Designing a nanobody against the chemotaxis protein CheX

A binding site built from beta strands poses two chemical problems: exposed backbone groups need hydrogen-bond partners, and nonpolar side chains need a complementary surface to shield them from water. Here a nanobody meets such a site on CheX, a chemotaxis protein from Geobacteraceae.

Target sequence: MALDAAMLNEANLTEDGVRQSITEITKGVFSMMVMLDIEDQYPLTEPVTSFHETVTSMVGLAGSHCGVLAVHCPKPLALKIASNMLGMEVEEMGEDVNDAMGEIANMIGGDVKHIFSPGGGDLSLSIPTVIYGSDYVMESVSNTESLLMPFDCGGDRFLLSFTISKL

Starting nanobody: EVQLVESGGGVVQPGGSLRLSCAASGFIDPGDPIYWYRQAAGIERELIASIVGPILLFYVKSVKGRFTISRDNSENTMYLQMNSLRAEDTGLYYCATDGGRRSPSSGNLHWGQGTLVTVSS

Predicted starting complex, target first:
Amino acid sequence: MALDAAMLNEANLTEDGVRQSITEITKGVFSMMVMLDIEDQYPLTEPVTSFHETVTSMVGLAGSHCGVLAVHCPKPLALKIASNMLGMEVEEMGEDVNDAMGEIANMIGGDVKHIFSPGGGDLSLSIPTVIYGSDYVMESVSNTESLLMPFDCGGDRFLLSFTISKL
Amino acid sequence: EVQLVESGGGVVQPGGSLRLSCAASGFIDPGDPIYWYRQAAGIERELIASIVGPILLFYVKSVKGRFTISRDNSENTMYLQMNSLRAEDTGLYYCATDGGRRSPSSGNLHWGQGTLVTVSS
Repeated sequence: MALDAAMLNEANLTEDGVRQSITEITKGVFSMMVMLDIEDQYPLTEPVTSFHETVTSMVGLAGSHCGVLAVHCPKPLALKIASNMLGMEVEEMGEDVNDAMGEIANMIGGDVKHIFSPGGGDLSLSIPTVIYGSDYVMESVSNTESLLMPFDCGGDRFLLSFTISKL
Repeated sequence: EVQLVESGGGVVQPGGSLRLSCAASGFIDPGDPIYWYRQAAGIERELIASIVGPILLFYVKSVKGRFTISRDNSENTMYLQMNSLRAEDTGLYYCATDGGRRSPSSGNLHWGQGTLVTVSS
């Protein structure tokens, strides 16, 4: 179990319920904002912490909880997402890709925030952070585990990661 | 405006260790990302490690397992512990922050002056 079971139970949530909600949120964002359909590929068959030619976009959650939602998207898919969202061909990494991928993380994160703060007042979302790298590792500080949700988008696999704990 | 000062560079043999420090003289939100970049002669600056978001760490694969990034909010100081140093690690090391914009575009970062690390036998 990646998320704290006691914290989830206090909020009348389960990890599988949270995962399914995030899956549906992510599908909705891609369908409505990117005009792309994605398929749930959960569960992972092997751990993923290494990334090659990948864009990672993420938003932090702060307030009653502390957490991060991150989207790890291979370069070809990130270019396609940016192109679709802008209505023009984006062929190179740059600010257009950063803006598009940041907005994806922001939209998913905003809806995920509502799972943990239905009233919206006790949990806030950070401005997105976007990193592109040719060969890197992402991991949590200390022993914090992440819920990992793989997806397929037209033959390109991307990964959504989520972690949250109560302060 | 935030000012960043790197220190801890020096000359070291292969296999040796150094600990770089980045002291900030202005407010840095504990949740704001902090970046370490490396620049070898004739090569563009390379992002090598970061604390991104409140709990995520980023490392390029070439330094993973050898370098550890950390932050001491009580001293407003960030660190890069470098172990098992190699000749390829020689370069000028910079810390940087985006001033709350959280974009690693080098045009928008606040940079320190850098600290030189030389790994030679």

All structures and effects come from a predictive model, and no binding has been measured. Numbering is sequential along each chain and follows no antibody scheme.

At the start, the nanobody's second binding loop, CDR2, and the adjoining framework lie along a target strand. Binder Ile55, Leu57, Tyr59 and Lys61 form backbone hydrogen bonds with CheX Val141, Glu139, Val137 and Asp135, respectively. Each round changes the parent, meaning the best nanobody so far.

Round 1 makes Ile55Phe, at a residue whose side chain touches CheX Val68 and Thr163. The modelled interaction holds about level, and the parent stays. The ring keeps target Thr163 and reaches Cys66, Gly67 and Thr144 but leaves Val68, so gains and losses may cancel.

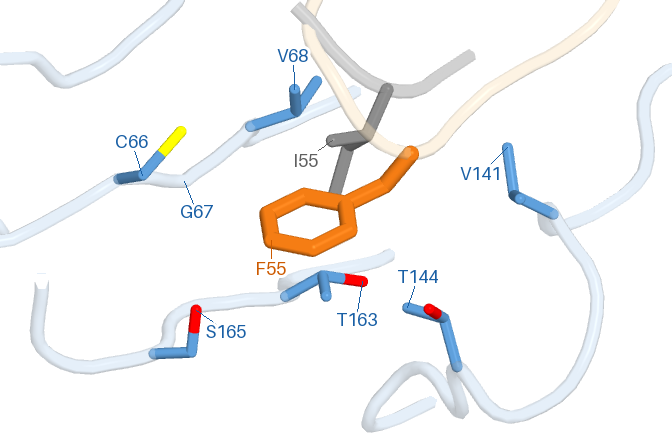
Ile55Phe, with the old side chain gray, the new one orange, and target residues including Cys66, Val68 and Thr163 blue. Only one of the repeated predictions is pictured each time, with dashes for its possible hydrogen bonds; the discussion ignores those that don't recur across predictions.

Round 2 tries Tyr35Glu + Phe58Asn. Tyr35, in CDR1, grazes CheX Thr129, while Phe58, in CDR2, rests against target Ile131, Tyr136 and Met138. The modelled interaction gets much weaker, with no reliable placement of the nanobody. Replacing two rings with polar groups probably leaves this nonpolar patch poorly covered.

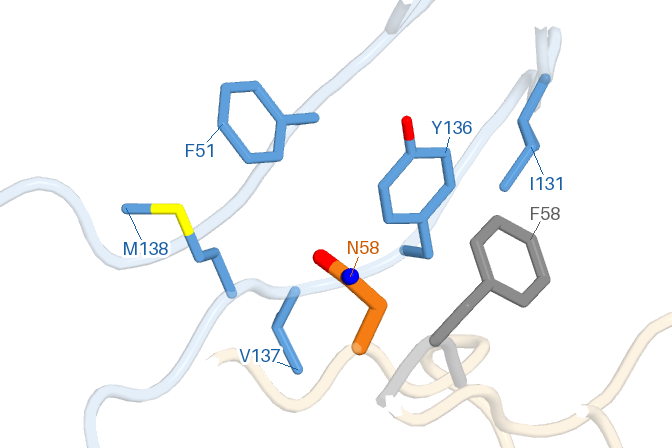
Phe58Asn beside CheX Ile131, Tyr136 and Met138.

Round 3 brings Leu56Asn + Phe58Tyr. Leu56 contacts CheX Val68 and Met138, next to the patch under binder Phe58. The result is a far weaker modelled interaction, and the binding geometry is uncertain. Burying a polar amide among greasy side chains could be costly, though this pair cannot separate the two changes.

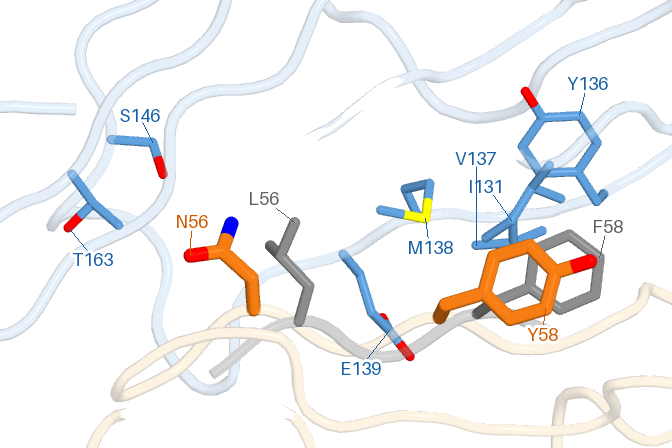
Leu56Asn + Phe58Tyr near CheX Ile131, Tyr136 and Met138.

Round 4 combines Leu57Met + Arg101Gly. Leu57 lies against CheX Glu139 and Val141, and Arg101, in CDR3, brushes target Ile127 and Pro128. The modelled interaction weakens sharply. Met57 keeps leucine's contacts and Gly101 remains peripheral, so the contacts do not explain the drop.

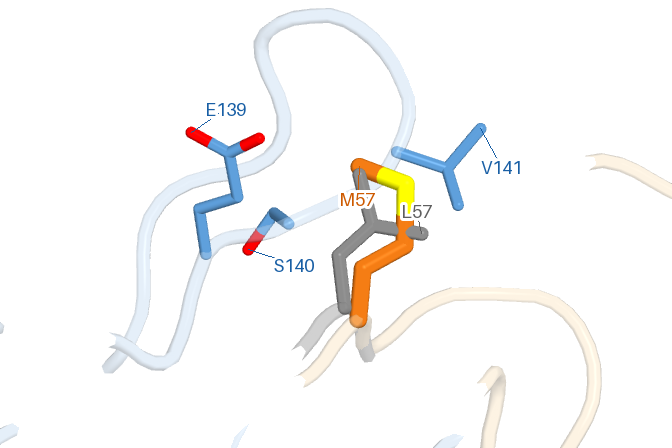
Leu57Met alongside CheX Glu139, Ser140 and Val141.

Round 5 introduces Pro104His, where CDR3 just reaches CheX Val130. Modelled strength is essentially unchanged, and the starting design remains the parent. Histidine only skims target Val130 and Ile131, probably too lightly to matter.

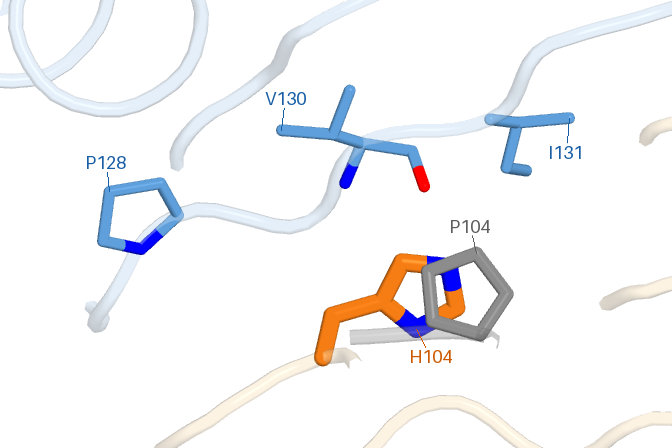
Pro104His near CheX Val130 and Ile131, with the old binder overlaid on the new pose.

Round 6 pairs Ile55Leu + Phe58Tyr. Ile55 meets CheX Val68 and Thr163, and Phe58 covers target Ile131, Tyr136 and Met138. The modelled interaction gets stronger, making this the parent. Leu55 adds CheX Cys66 and Gly67 while holding Val68, and Tyr58 keeps the old ring's partners. Fuller packing may explain the gain, though neither change can take sole credit. Since tyrosine is accommodated here, Leu56Asn looks the likelier cause of the loss in round 3.

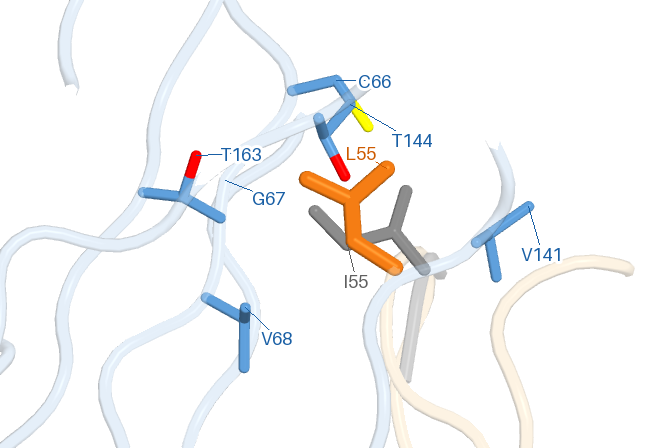
Ile55Leu among CheX Cys66, Gly67, Val68 and Thr163.

Round 7 makes Pro54Tyr + Arg102Phe. In this parent, Pro54 of CDR2 touches CheX Gly60. Arg102 of CDR3 lies on target Ile127 and Thr129 and hydrogen-bonds to Ser126 and the Val130 backbone. The modelled interaction comes out weaker. Tyr54 meets CheX Cys66 instead, Phe102 finds no stable partner, and binder Val52 loses some packing. Losing the arginine's hydrogen bonds plausibly contributes.

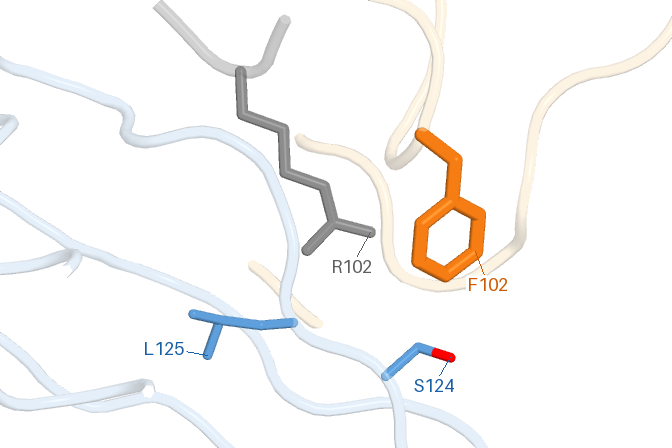
Arg102Phe with CheX Ser124 and Leu125, the old binder overlaid on the new pose.

Round 8 tests Leu56Phe + Arg102Lys. Leu56 sits among CheX Met58, Val68 and Met138, and Arg102 holds the contacts just described. A large weakening of the modelled interaction follows. Phe56 trades target Met58 for Glu139, while Lys102 makes no lasting contact despite keeping the positive charge. The rigid ring may fit poorly, lysine may lack arginine's hydrogen-bonding geometry, or both.

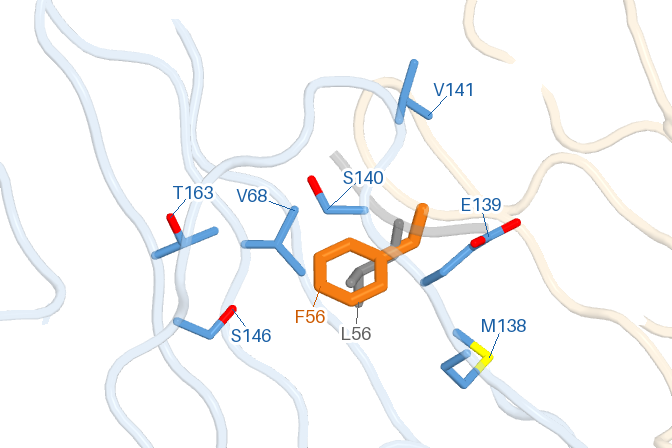
Leu56Phe against CheX Val68, Met138 and Glu139.

Round 9 is Val52Leu, at a CDR2 residue touching CheX Met58, Thr129 and Ile131. Little happens to modelled strength, so valine stays. Leucine keeps target Ile131 and exchanges the other partners for Met138, apparently a fair trade of nonpolar surface.

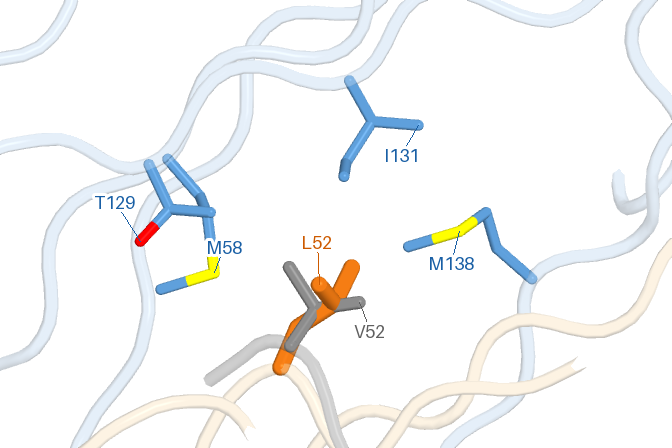
Val52Leu amid CheX Met58, Thr129, Ile131 and Met138.

Round 10 tries Leu57Asn + Tyr58Met. Leu57 leans on CheX Glu139 and Val141, and Tyr58 on target Ile131, Tyr136 and Met138. The modelled interaction becomes far weaker. Asn57 retains the backbone hydrogen bond but loses the side-chain packing, while the new methionine keeps tyrosine's partners. Backbone pairing alone may be insufficient, and a flexible chain may also replace a ring poorly.

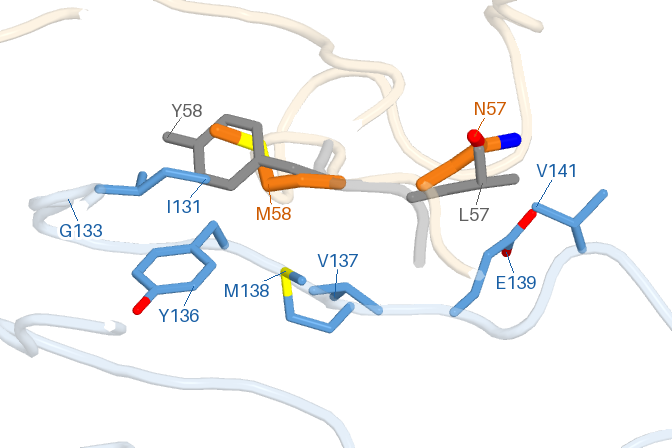
Leu57Asn + Tyr58Met near CheX Ile131, Tyr136, Glu139 and Val141.

Round 11 combines Tyr58Thr + Tyr59Phe. Tyr58 covers the patch around CheX Ile131, while Tyr59 pairs with the target Val137 backbone and touches Glu139. The modelled interaction weakens. The nanobody shifts, with Thr58 taking over the backbone bond and Phe59 moving onto CheX Ile131 and Tyr136. This suggests that the patch draws in a ring even at the expense of contacts made by binder Leu47 and Val52.

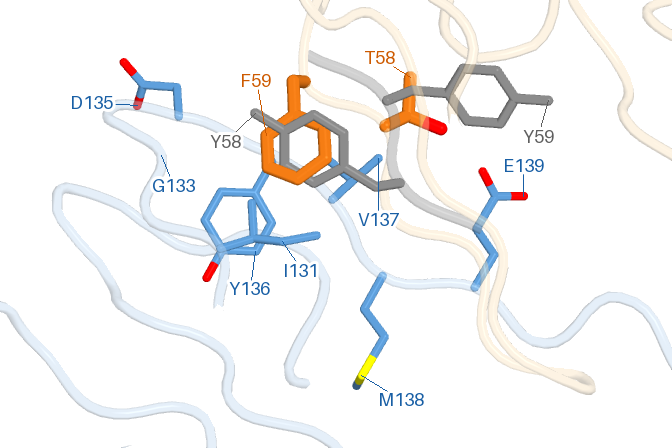
Tyr58Thr + Tyr59Phe with CheX Ile131, Tyr136 and Val137.

Round 12 brings Gly53Phe + Leu56Met, both in CDR2. Gly53 scarcely reaches CheX Met58, and Leu56 contacts target Met58, Val68 and Met138. Together they strengthen the modelled interaction, and both pass into the parent. Phe53 spreads over CheX Met58, Val59, Gly60 and Val68, while Met56 meets target Val68, Met138 and Glu139. The ring probably fills space that glycine leaves open, perhaps helped by methionine's flexibility, but their effects are not separated.

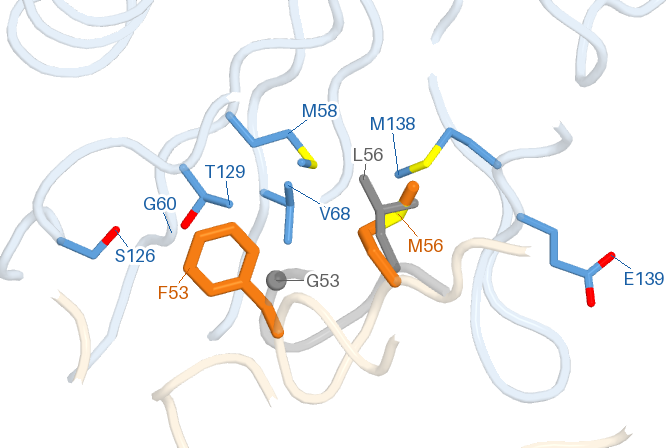
Gly53Phe + Leu56Met beside CheX Met58, Gly60, Val68 and Met138.

Round 13 makes Leu55Thr, where leucine touches CheX Cys66, Gly67, Val68 and Thr163. The modelled interaction is about as strong as before, and leucine is retained. Threonine loses that packing but preserves the backbone bond to target Val141, suggesting that this side chain contributes little in this parent.

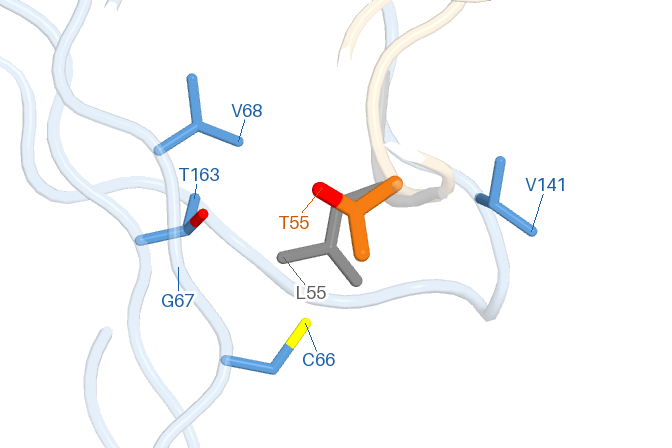
Leu55Thr near CheX Cys66, Val68, Val141 and Thr163.

Round 14 introduces Pro33Asn, at a CDR1 residue in faint contact with CheX Thr129. The modelled interaction grows stronger, and this design becomes the parent. Asn33 hydrogen-bonds to that threonine, a likely source of the gain, since proline's side chain has no polar group. CDR2 also resettles: Phe53 leaves target Met58, Val59 and Gly60 for Ala62, and binder Met56 picks up CheX Met58.

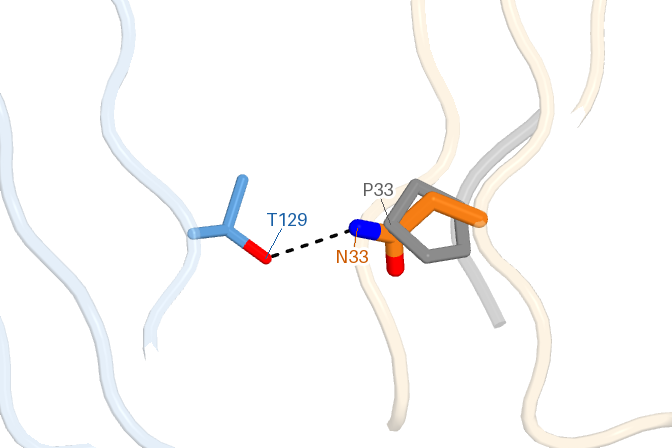
Pro33Asn next to CheX Thr129.

Round 15 tests Ser103Val + Pro104Ser, at CDR3 positions with no persistent target contact. Modelled strength hardly moves, and the parent stands. Val103 brushes CheX Asn98, Pro128 and Val130, and Ser104 grazes target Glu95 and Asn98, presumably burying too little surface to help.

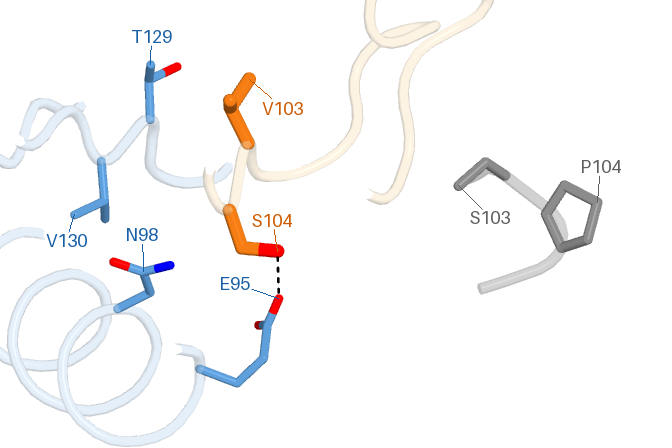
Ser103Val + Pro104Ser near CheX Glu95, Asn98 and Val130, with the old binder overlaid on the new pose.

Round 16 pairs Asp29Ile + Pro104Ser, in CDR1 and CDR3, where neither old residue holds on to CheX. The modelled interaction stays much the same, and neither change is kept. Ile29 finds no steady partner and Ser104 only skims target Val130 and Ile131, as expected of peripheral positions.

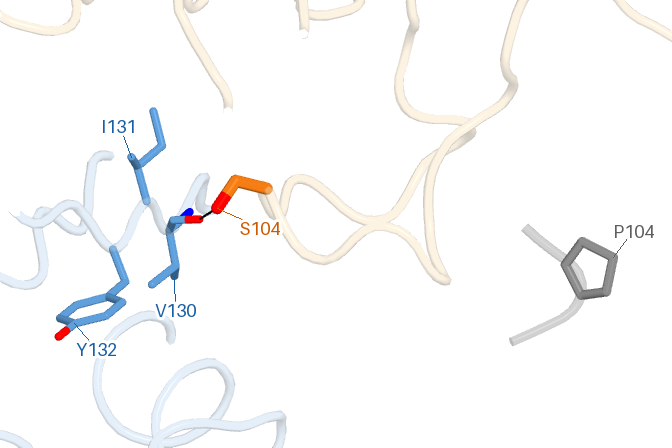
Pro104Ser near CheX Val130, Ile131 and Tyr132, with the old binder overlaid on the new pose.

The best design overall comes from round 14 and carries Pro33Asn + Gly53Phe + Ile55Leu + Leu56Met + Phe58Tyr. Its modelled interaction is much stronger than the starting nanobody's, and its interface is predicted with confidence.

Final nanobody: EVQLVESGGGVVQPGGSLRLSCAASGFIDPGDNIYWYRQAAGIERELIASIVFPLMLYYVKSVKGRFTISRDNSENTMYLQMNSLRAEDTGLYYCATDGGRRSPSSGNLHWGQGTLVTVSS

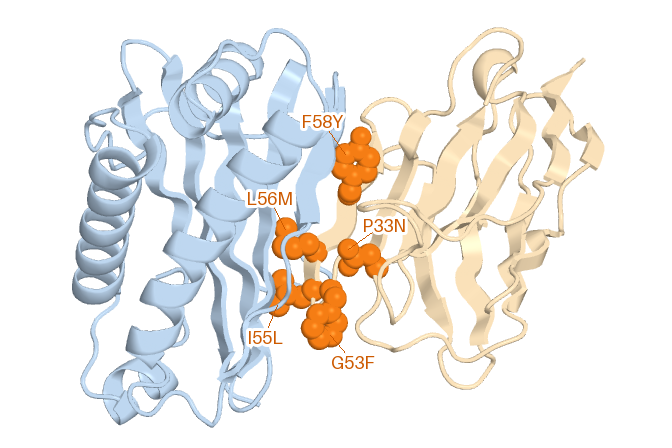
The final complex, with CheX pale blue, the nanobody pale orange, and side chains that differ from the start as orange spheres.

The predictions favor a binder whose backbone at positions 55, 57, 59 and 61 pairs with the CheX strand from Asp135 to Val141, with nonpolar side chains covering the adjacent sheet. In the framework, Leu47 rests on target Ile131 and Lys64 forms a salt bridge with target Glu139. The favored designs have an aromatic ring at binder position 58, leucine at 57, and leucine or methionine at 56, the methionine tried only alongside Phe53. Asparagine at 33 supplies a polar partner for CheX Thr129. Binder positions 52 and 55 allow some variation, while the changes at 29, 103 and 104 make little difference.

The predictions disfavor designs that put asparagine at 56 or 57, put phenylalanine at 56, remove the ring at 58, or replace Arg101 or Arg102. Each warning rests on paired changes, and the arginines are the least certain, since neither is among the final design's main contacts.